Researcher: The target is a DUF3127 domain-containing protein from Prolixibacteraceae.

Target sequence: MSLQVTGKIQQILKPESGVSRAGKEWKKQEFVIETEEQFPRKVCFTLFGDKSSLLDGFSEGDEVDVSFNLESREFNGKWYHNINAWKLDKKQGEGSLPEPPPEFRPEDIPPEPADDSDSSDLPF

Starting minibinder sequence: GGLSASERRIIRKLDRLIEEADRRVRRLRRSGRATAKDIRDLLDDYEDRAIDLFQKASVADSPRVQQAFSLLMNIFRAAKAAQ

A model of the two together, with the target as the first chain:
């Protein structure tokens, strides 16, 4: 049920805040990761309200596991989308291979490098 | 995920609020008399109502309530900027 993705923080955007006409405050902060896939993709997450503090102790270049929610809504003929992060976990992957269960042998066929991803030389 | 009754209640209120805003924006545009300011003022009013609902919610820390609210704020700001 939980949505999660692992990646490297590429950009931490400046916090954004505002005050409504009635004097009520809100804030958010966005950050971007690059996913750890054969064909990496960027994902921009929103940390709403006090969730912006989840970035305390993180920097650009850090490996992170992000837990998030997705929601979309149509308004006036256009779809709007949010990817809200609600948990960040720091990964310790520097300088090491991810260790699969030790039962592998060197001559096993590695996980497909996703040759099918080659056809996406044209990401759009 | 299961949502609590309180979480469901707030999300439904936010849903109804943005649905009403959408209907009123479309009606105002179809009238042929709306200025950009008229639409921005309408959206400001709904934005204030949404913020009030969220700030009074006992479950404002819920990730799902925050998700719903944050999406509405993005919509109101983008829609006002498009005027």
């Amino acid at each position: 049920m939980s949505l999660q993705v692992t990646g490297k923080i590429q950009q931490i955007l400046k916090p954004e805040s505002g005050v409504s006409r009635a004097g009520k405050e809100w804030k958010k902060q966005e950050f971007v990761i690059e996913t750890e896939e054969q064909f990496p993709r960027k994902v921009c997450f929103t940390l709403f309200g006090d969730k912006s503090s989840l970035l305390d102790g993180f920097s650009e270049g850090d490996e992170v596991d992000v837990s998030f929610n997705l929601e979309s809504r149509e308004f006036n003929g256009k779809w709007y989308h949010n990817i809200n992060a609600w948990k960040l976990d720091k990964k310790q992957g520097e300088g090491s291979l991810p260790e699969p269960p030790p039962e592998f042998r060197p001559e096993d066929i590695p996980p497909e490098p996703a040759d099918d991803s080659d056809s996406s030389d044209l990401p759009f | 995920g299961g949502l609590s009754a309180s979480e469901r209640r707030i999300i439904r209120k936010l849903d109804r609020l943005i649905e009403e805003a959408d209907r009123r924006v479309r009606r105002l545009r179809r009238s042929g008399r709306a200025t950009a300011k008229d639409i921005r003022d309408l959206l400001d009013d709904y934005e204030d109502r949404a913020i009030d609902l969220f700030q009074k919610a006992s479950v404002a820390d819920s990730p799902r309530v925050q998700q719903a609210f944050s999406l509405l704020m993005n919509i109101f700001r983008a829609a006002k900027a498009a005027q």

Modeller: All structures and binding changes here are computational predictions, not measurements.

Researcher: What happens with the binder replacements p.Phe54Met and p.Asn74Thr?

Modeller: That candidate is a poorer predicted binder than the starting design, which remains our reference. Met54 loses the phenylalanine's contact with target Phe48. Thr74 keeps the hydrogen bond to target Asn82 but drops the one to Lys28. Either loss could matter.

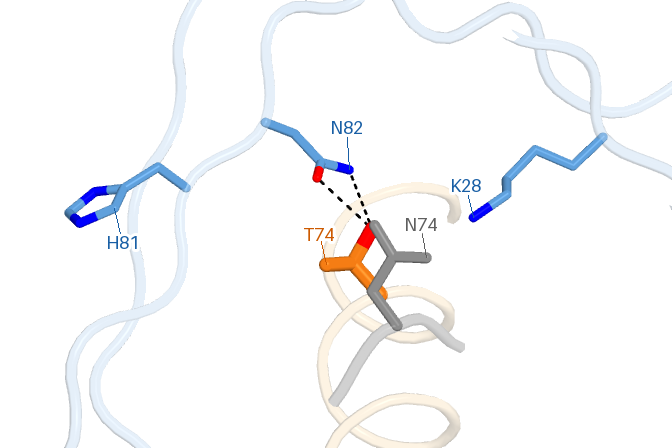
Binder p.Asn74Thr, with the old side chain gray, the new one orange, and target Lys28, His81 and Asn82 blue. Here and below, any dashes link polar atoms that lie close in one sampled model; some don't hold up in repeat predictions, and the text doesn't count them.

Researcher: What about p.Gln55Leu with p.Leu71Asn?

Modeller: This is a far poorer predicted binder. Leu71, on the binder's third helix, nestles among target Glu71, Ser72, Tyr80, His81 and Asn82. Asparagine hydrogen-bonds to target Glu71 and Asn84 but gives up most of that packing, probably a bad trade, and the binder shifts position. Leu55 exchanges a bond to the backbone of target Glu25 for contact with Lys24.

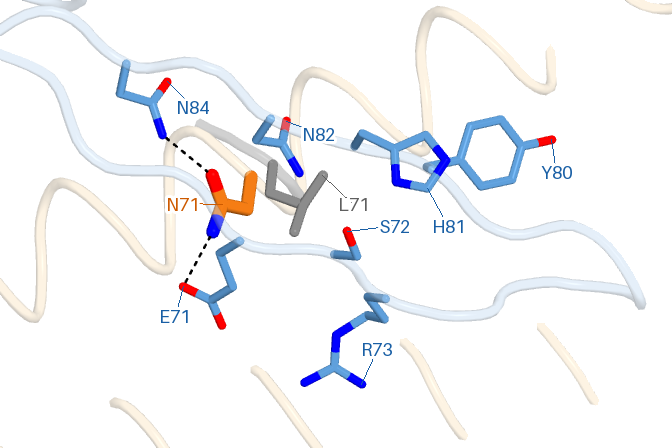
Binder p.Leu71Asn among target Glu71, Ser72, Tyr80, Asn82 and Asn84.

Researcher: And p.Gln67Lys with p.Leu71Gln?

Modeller: The pair makes a much poorer predicted binder. Lys67 forms a salt bridge with target Glu71 but loses glutamine's hydrogen bonds to the backbone of Asn82 and Asn84. Gln71 bonds to target Arg73 while leaving Ser72, Tyr80 and His81. The new polar contacts seem not to compensate for the original fit against these strands.

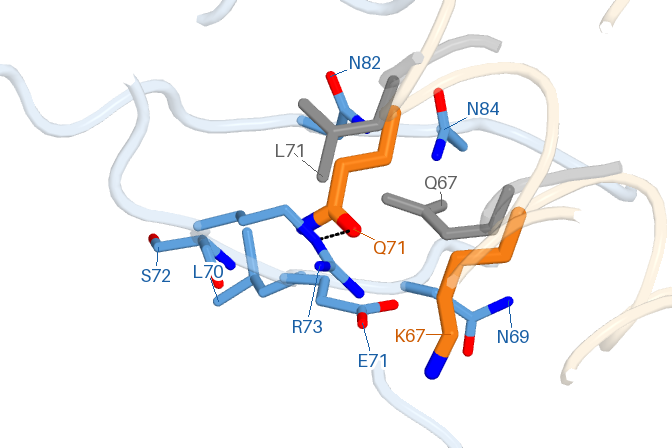
Binder p.Gln67Lys and p.Leu71Gln beside target Asn69, Glu71, Arg73, Asn82 and Asn84.

Researcher: How do p.Glu19Arg, p.Asp44Glu, p.Gln66Ile and p.Ala68Ser fare together?

Modeller: They give a better predicted binder, and all four enter the reference. Ile66 rests against target Lys51, whereas glutamine hydrogen-bonds to it and touches Phe48. Glu44 keeps the contact with target Arg21, Ser68 stays peripheral, and Arg19 sits near the like-charged target Arg73. These changes do not clearly explain the gain. It may arise elsewhere, as binder Ser70 now bonds to target Asn84 and binder Met73 meets target Phe48.

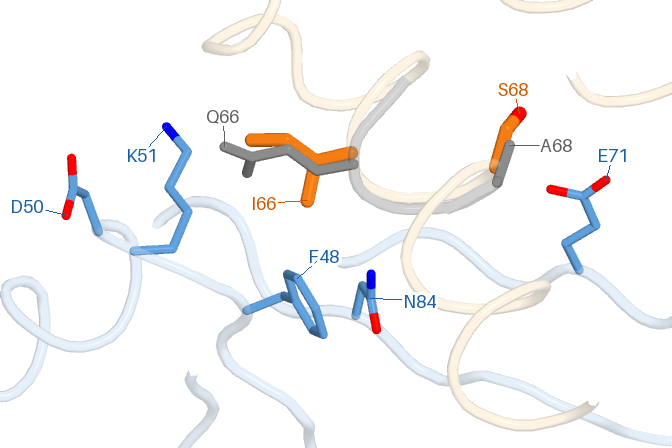
Binder p.Gln66Ile and p.Ala68Ser with target Phe48, Lys51 and Glu71.

Researcher: What comes of p.Asp22Ala, p.Asp61Ser, p.Leu72Tyr and p.Arg77Leu?

Modeller: A far poorer predicted binder than the new reference. Leu77 still lies against target Trp26 but cannot make arginine's salt bridge to Glu16, a plausible cost. Ala22 retains contact with target Phe75 and Asn76, Tyr72 gains packing against target Arg73, and loop residue Ser61 loses only a faint contact with target Lys51.

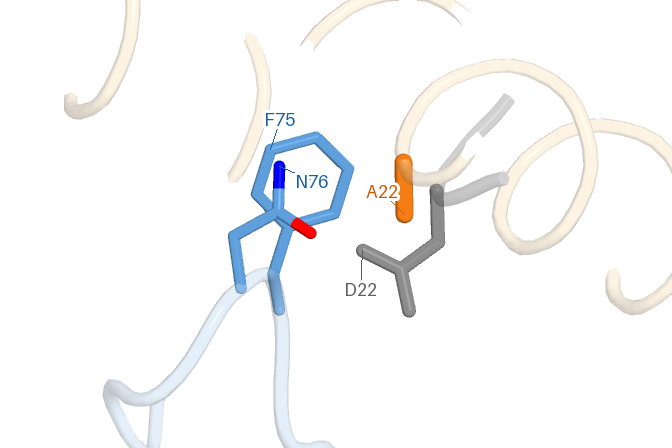
Binder p.Asp22Ala beside target Phe75 and Asn76.

Researcher: Suppose the replacements are p.Arg29Ala and p.Asp48Leu.

Modeller: Then the candidate is a much poorer predicted binder. Asp48, on the binder's second helix, hydrogen-bonds to target Ser20 and touches Ala22. Leucine has no polar group for that bond and leans on target Arg21 instead. Binder Arg29 only grazes target Asn76, so position 48 is the likelier cause.

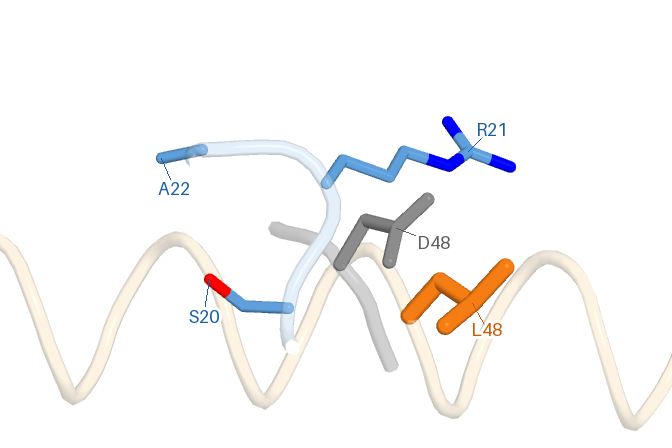
Binder p.Asp48Leu at target Ser20, Arg21 and Ala22.

Researcher: How about p.Glu47His and p.Ile75Leu?

Modeller: They yield a far poorer predicted binder, and the direct contacts do not show why. Leu75 meets target Arg73, Phe75 and Tyr80 just as isoleucine does, and His47 gains contact with target Trp26. The damage may be indirect, since binder Asp48 lets go of target Ser20 and Ala22.

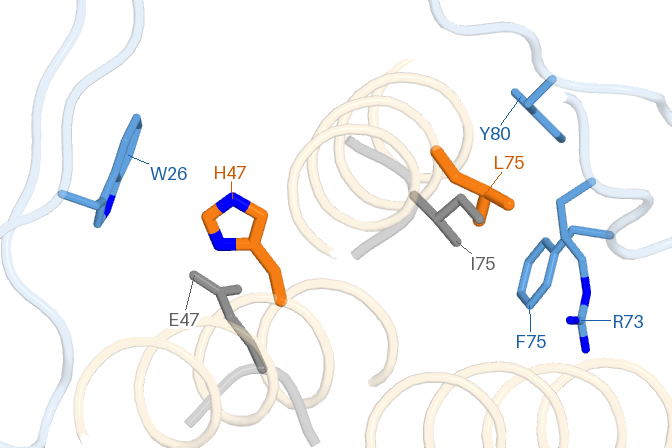
Binder p.Ile75Leu and p.Glu47His with target Trp26, Arg73, Phe75 and Tyr80.

Researcher: And p.Arg29Lys, p.Gln67Met, p.Phe69Val and p.Arg77His?

Modeller: That combination is a poorer predicted binder. Met67 preserves glutamine's packing but not its hydrogen bonds to target Asn82 and Asn84. His77 loses both the salt bridge to target Glu16 and the contact with Trp26. Those look like the main costs, because Val69 still touches target Phe48 and Lys29 remains marginal.

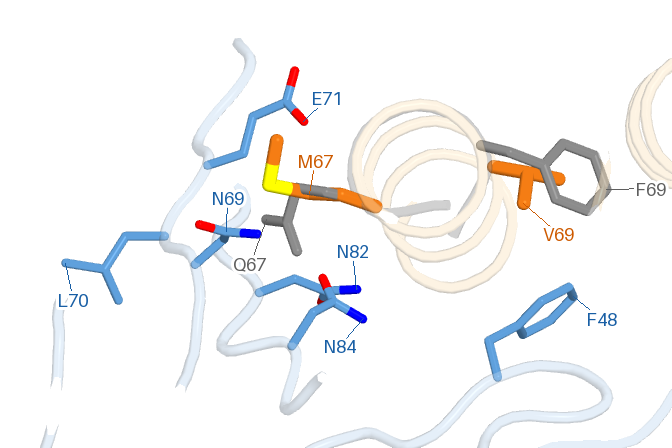
Binder p.Gln67Met and p.Phe69Val near target Phe48, Asn69, Asn82 and Asn84.

Researcher: What do p.Asp15Tyr, p.Ile18Glu, p.Glu47Val and p.Gln55Tyr do?

Modeller: Predicted binding is about the same, so the reference stays. On the first helix, Tyr15 gives up the salt bridge to target Arg73 but packs there and bonds to Glu71. Glu18 takes over that salt bridge while still touching target Phe75, which may balance things. Val47 has no stable partner, and Tyr55 trades the bond to target Glu25 for contact with Lys24.

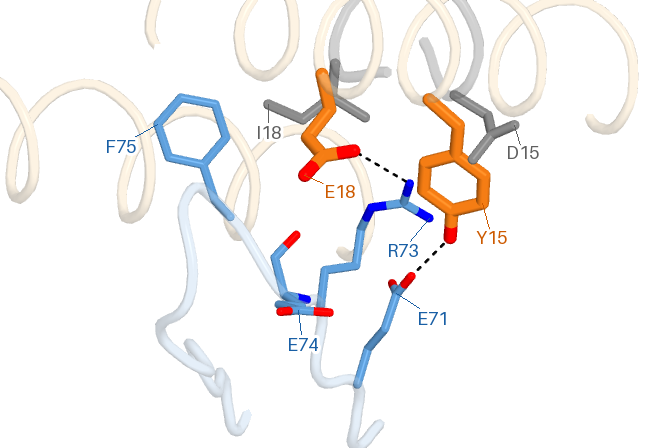
Binder p.Ile18Glu and p.Asp15Tyr facing target Glu71, Arg73 and Phe75.

Researcher: What about p.Gly2Pro with p.Ile51Leu?

Modeller: This candidate is a better predicted binder and becomes the reference, carrying both replacements forward. Leu51, on the second helix, keeps the contact with target Lys24 and also reaches Trp26. Leucine branches farther from the backbone than isoleucine, which may help it meet the aromatic ring. Binder position 2, in a loop, has no stable target contact either way, though a contribution from proline cannot be excluded.

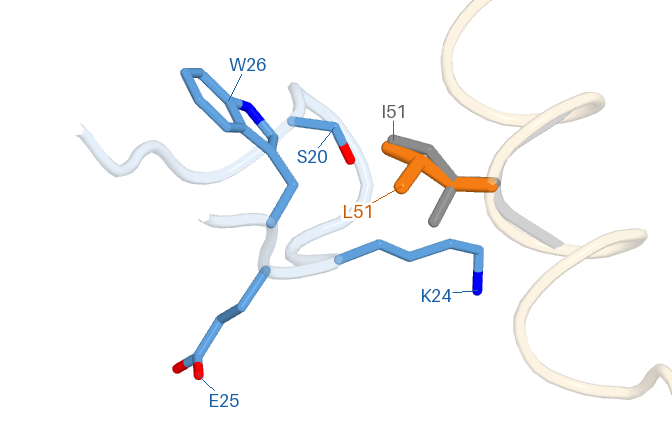
Binder p.Ile51Leu beside target Ser20, Lys24, Glu25 and Trp26.

Researcher: How does a candidate with p.Asp41Glu, p.Asp52Tyr, p.Ser70Asn and p.Arg77Tyr compare?

Modeller: It is a much poorer predicted binder. Binder positions 41, 52 and 77 lose their salt bridges to target Arg21, Lys24 and Glu16, respectively. Asn70 stays against target Phe48 but lacks serine's hydrogen bonds to Asn82 and Asn84. The broad loss of polar pairing probably explains the drop, without singling out a replacement.

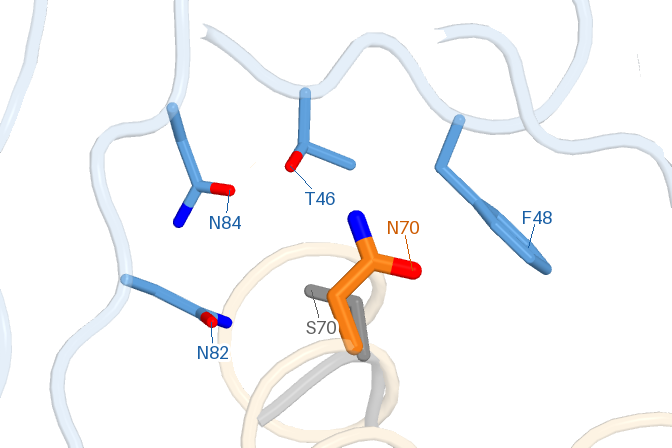
Binder p.Ser70Asn near target Phe48, Asn82 and Asn84, with the old binder overlaid on the new pose.

Researcher: And p.Arg26His, p.Arg64Thr, p.Ser68Lys and p.Ile75Trp?

Modeller: The result is a far poorer predicted binder. It cannot be placed reliably on the target, so its contacts are unknown. In the reference, binder Arg26 touches target Asn76, binder Arg64 and Ser68 are peripheral, and binder Ile75 fits against target Arg73, Phe75 and Tyr80. Tryptophan may be too bulky there, but that is conjecture.

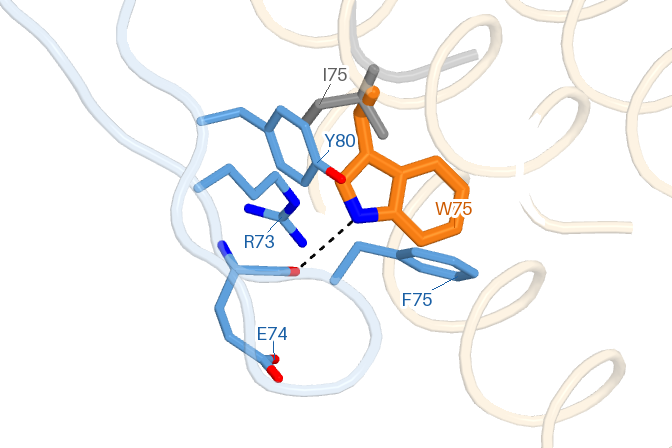
Binder p.Ile75Trp with target Arg73, Phe75 and Tyr80.

Researcher: What follows from p.Arg64Val, p.Phe69Tyr, p.Asn74Ser and p.Ala79Thr?

Modeller: A much poorer predicted binder. The reference's Asn74 hydrogen-bonds to target Asn82 and the backbone of His81, whereas the shorter serine hardly reaches Asn82. Thr79 comes against target Phe75 while binder Leu43 loses that contact, suggesting disturbed packing around the ring. Tyr69 still meets target Phe48, and Val64 stays marginal.

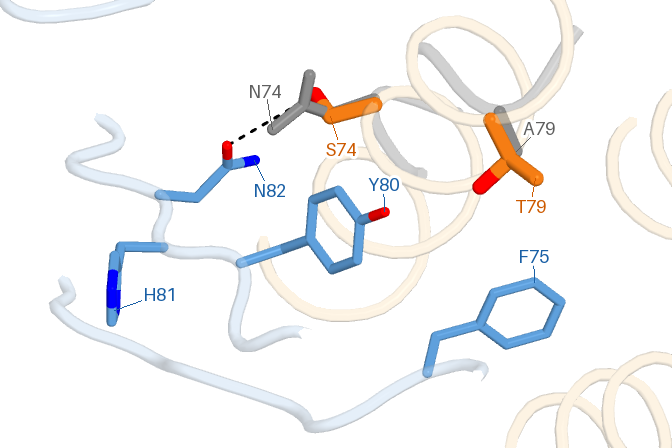
Binder p.Asn74Ser and p.Ala79Thr beside target Phe75, Tyr80, His81 and Asn82.

Researcher: Consider p.Arg19Tyr, p.Ala21Trp, p.Ser70Thr and p.Ile75Met.

Modeller: Together they make a far poorer predicted binder. Thr70 and Met75 keep their target partners, although Thr70's backbone no longer bonds to target Asn82. Tyr19 gains contact with target Phe75 as Trp21 loses it. The binder shifts, and its Asp22 and Arg26 lose contacts with target Asn76, so added bulk may be unseating the first helix.

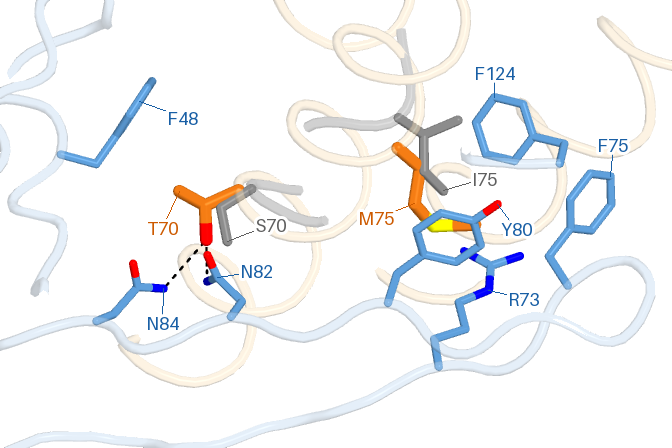
Binder p.Ser70Thr and p.Ile75Met near target Phe48, Phe75, Tyr80 and Asn82, with the old binder overlaid on the new pose.

Researcher: What about p.Arg64Leu and p.Leu71His?

Modeller: This one is a poorer predicted binder. His71 bonds to the backbone of target Tyr80 and touches Arg73, but lacks leucine's packing against Tyr80 and His81. Nearby binder Ser70 and Asn74 also lose hydrogen bonding. With position 64 still peripheral, the ring's fit is the likelier problem.

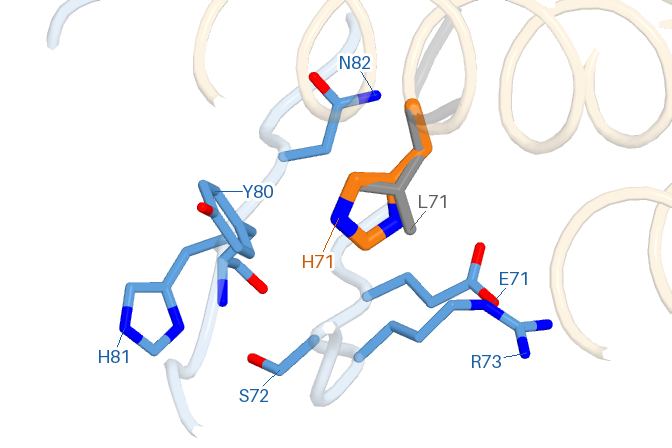
Binder p.Leu71His among target Glu71, Arg73, Tyr80 and His81, with the old binder overlaid on the new pose.

Researcher: How do p.Arg19Tyr, p.Asp41Gln, p.Glu44Tyr and p.Asn74Leu turn out?

Modeller: They give a comparable predicted binder and are not carried forward. Leu74 trades hydrogen bonds for packing against target Tyr80. Gln41 and Tyr44 lose the salt bridges to target Arg21 but still engage it, by hydrogen bonding and packing respectively. Tyr19 removes a positive charge near target Arg73. Gains and losses may cancel, so these particular polar contacts appear replaceable.

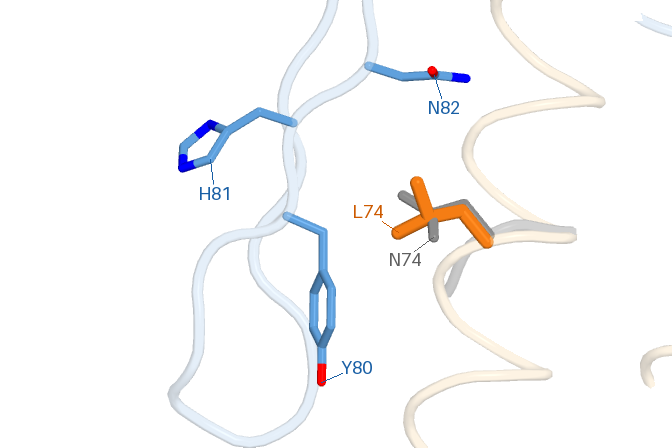
Binder p.Asn74Leu beside target Tyr80, His81 and Asn82.

Researcher: And p.Asp45Leu, p.Leu51Phe, p.Ser68Asn and p.Met73Val?

Modeller: The candidate comes out a poorer predicted binder. Binder Met73 spans target Trp26 and Phe48, while the shorter valine only brushes Phe48, a likely cost. Phe51 keeps leucine's partners, target Lys24 and Trp26, and binder positions 45 and 68 make little or no contact before or after.

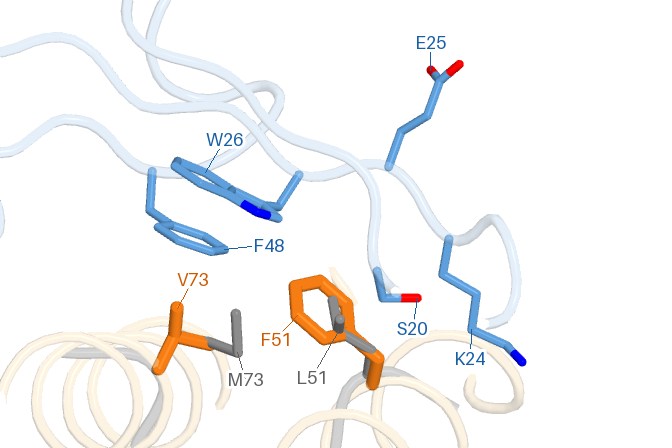
Binder p.Leu51Phe and p.Met73Val near target Lys24, Trp26 and Phe48, with the old binder overlaid on the new pose.

Researcher: What happens with p.Asp22His, p.Asp45Glu, p.Leu71His and p.Met73Ala?

Modeller: They produce a far poorer predicted binder. His71 again gives up packing against target Tyr80 and His81, and Ala73 scarcely reaches target Phe48. Target Trp26 loses contact with binder positions 73 and 51. His22 keeps aspartate's partners and Glu45 stays out of contact, so thinner hydrophobic packing is the probable cause.

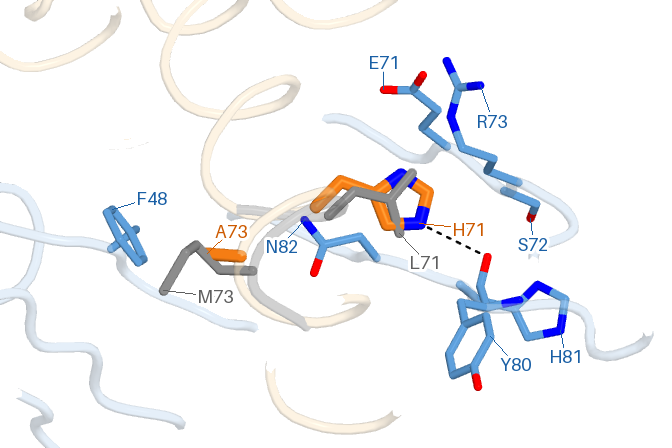
Binder p.Leu71His and p.Met73Ala with target Phe48, Glu71, Tyr80, His81 and Asn82.

Researcher: Which design is best overall?

Modeller: The reference carrying p.Gly2Pro, p.Glu19Arg, p.Asp44Glu, p.Ile51Leu, p.Gln66Ile and p.Ala68Ser. It is a far better predicted binder than the start, with a confidently modelled interface.

Final sequence: GPLSASERRIIRKLDRLIREADRRVRRLRRSGRATAKDIRDLLEDYEDRALDLFQKASVADSPRVIQSFSLLMNIFRAAKAAQ

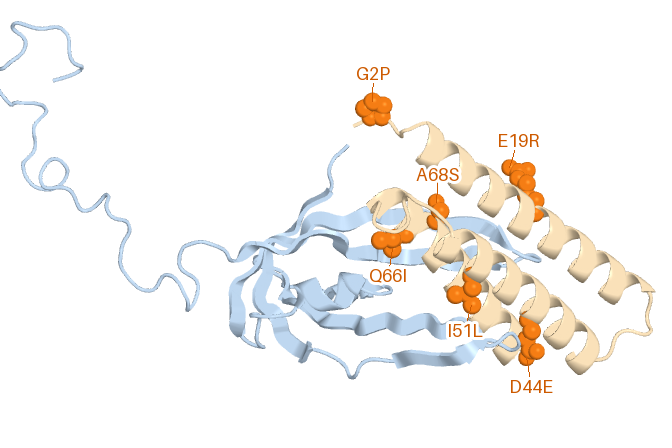
The final complex, with the target pale blue, the binder pale orange and side chains that differ from the start as orange spheres.

Researcher: So what does this target want from a binder?

Modeller: The replacements come in groups, so preferences at single positions are inferences. The predictions favor a third helix fitted closely to the target's strands. Its nonpolar side chains are Leu71 against target Tyr80 and His81, Met73 across target Trp26 and Phe48, and Ile75 against target Phe75 and Tyr80. Its polar Gln67 and small Ser70 bond to target Asn82 and Asn84, and its long, positive Arg77 reaches target Glu16.

On the second helix, they favor Leu51 against target Trp26, Asp48 bonding to target Ser20, and acidic residues facing target Lys24 and Arg21, though neutral partners for Arg21 appear tolerable. The first helix seems best kept close to target Phe75 and Asn76, with an acid at binder position 15 or 18 for target Arg73. Binder position 74 appears to accept asparagine's bonding or leucine's packing, while candidates with serine or threonine fare worse.

In the binder, the predictions argue against polar residues at 71, short ones at 73, extra bulk at 21 or 70, reshaping Ile75, and giving up the polar contacts of Asp48, Gln67 or Arg77.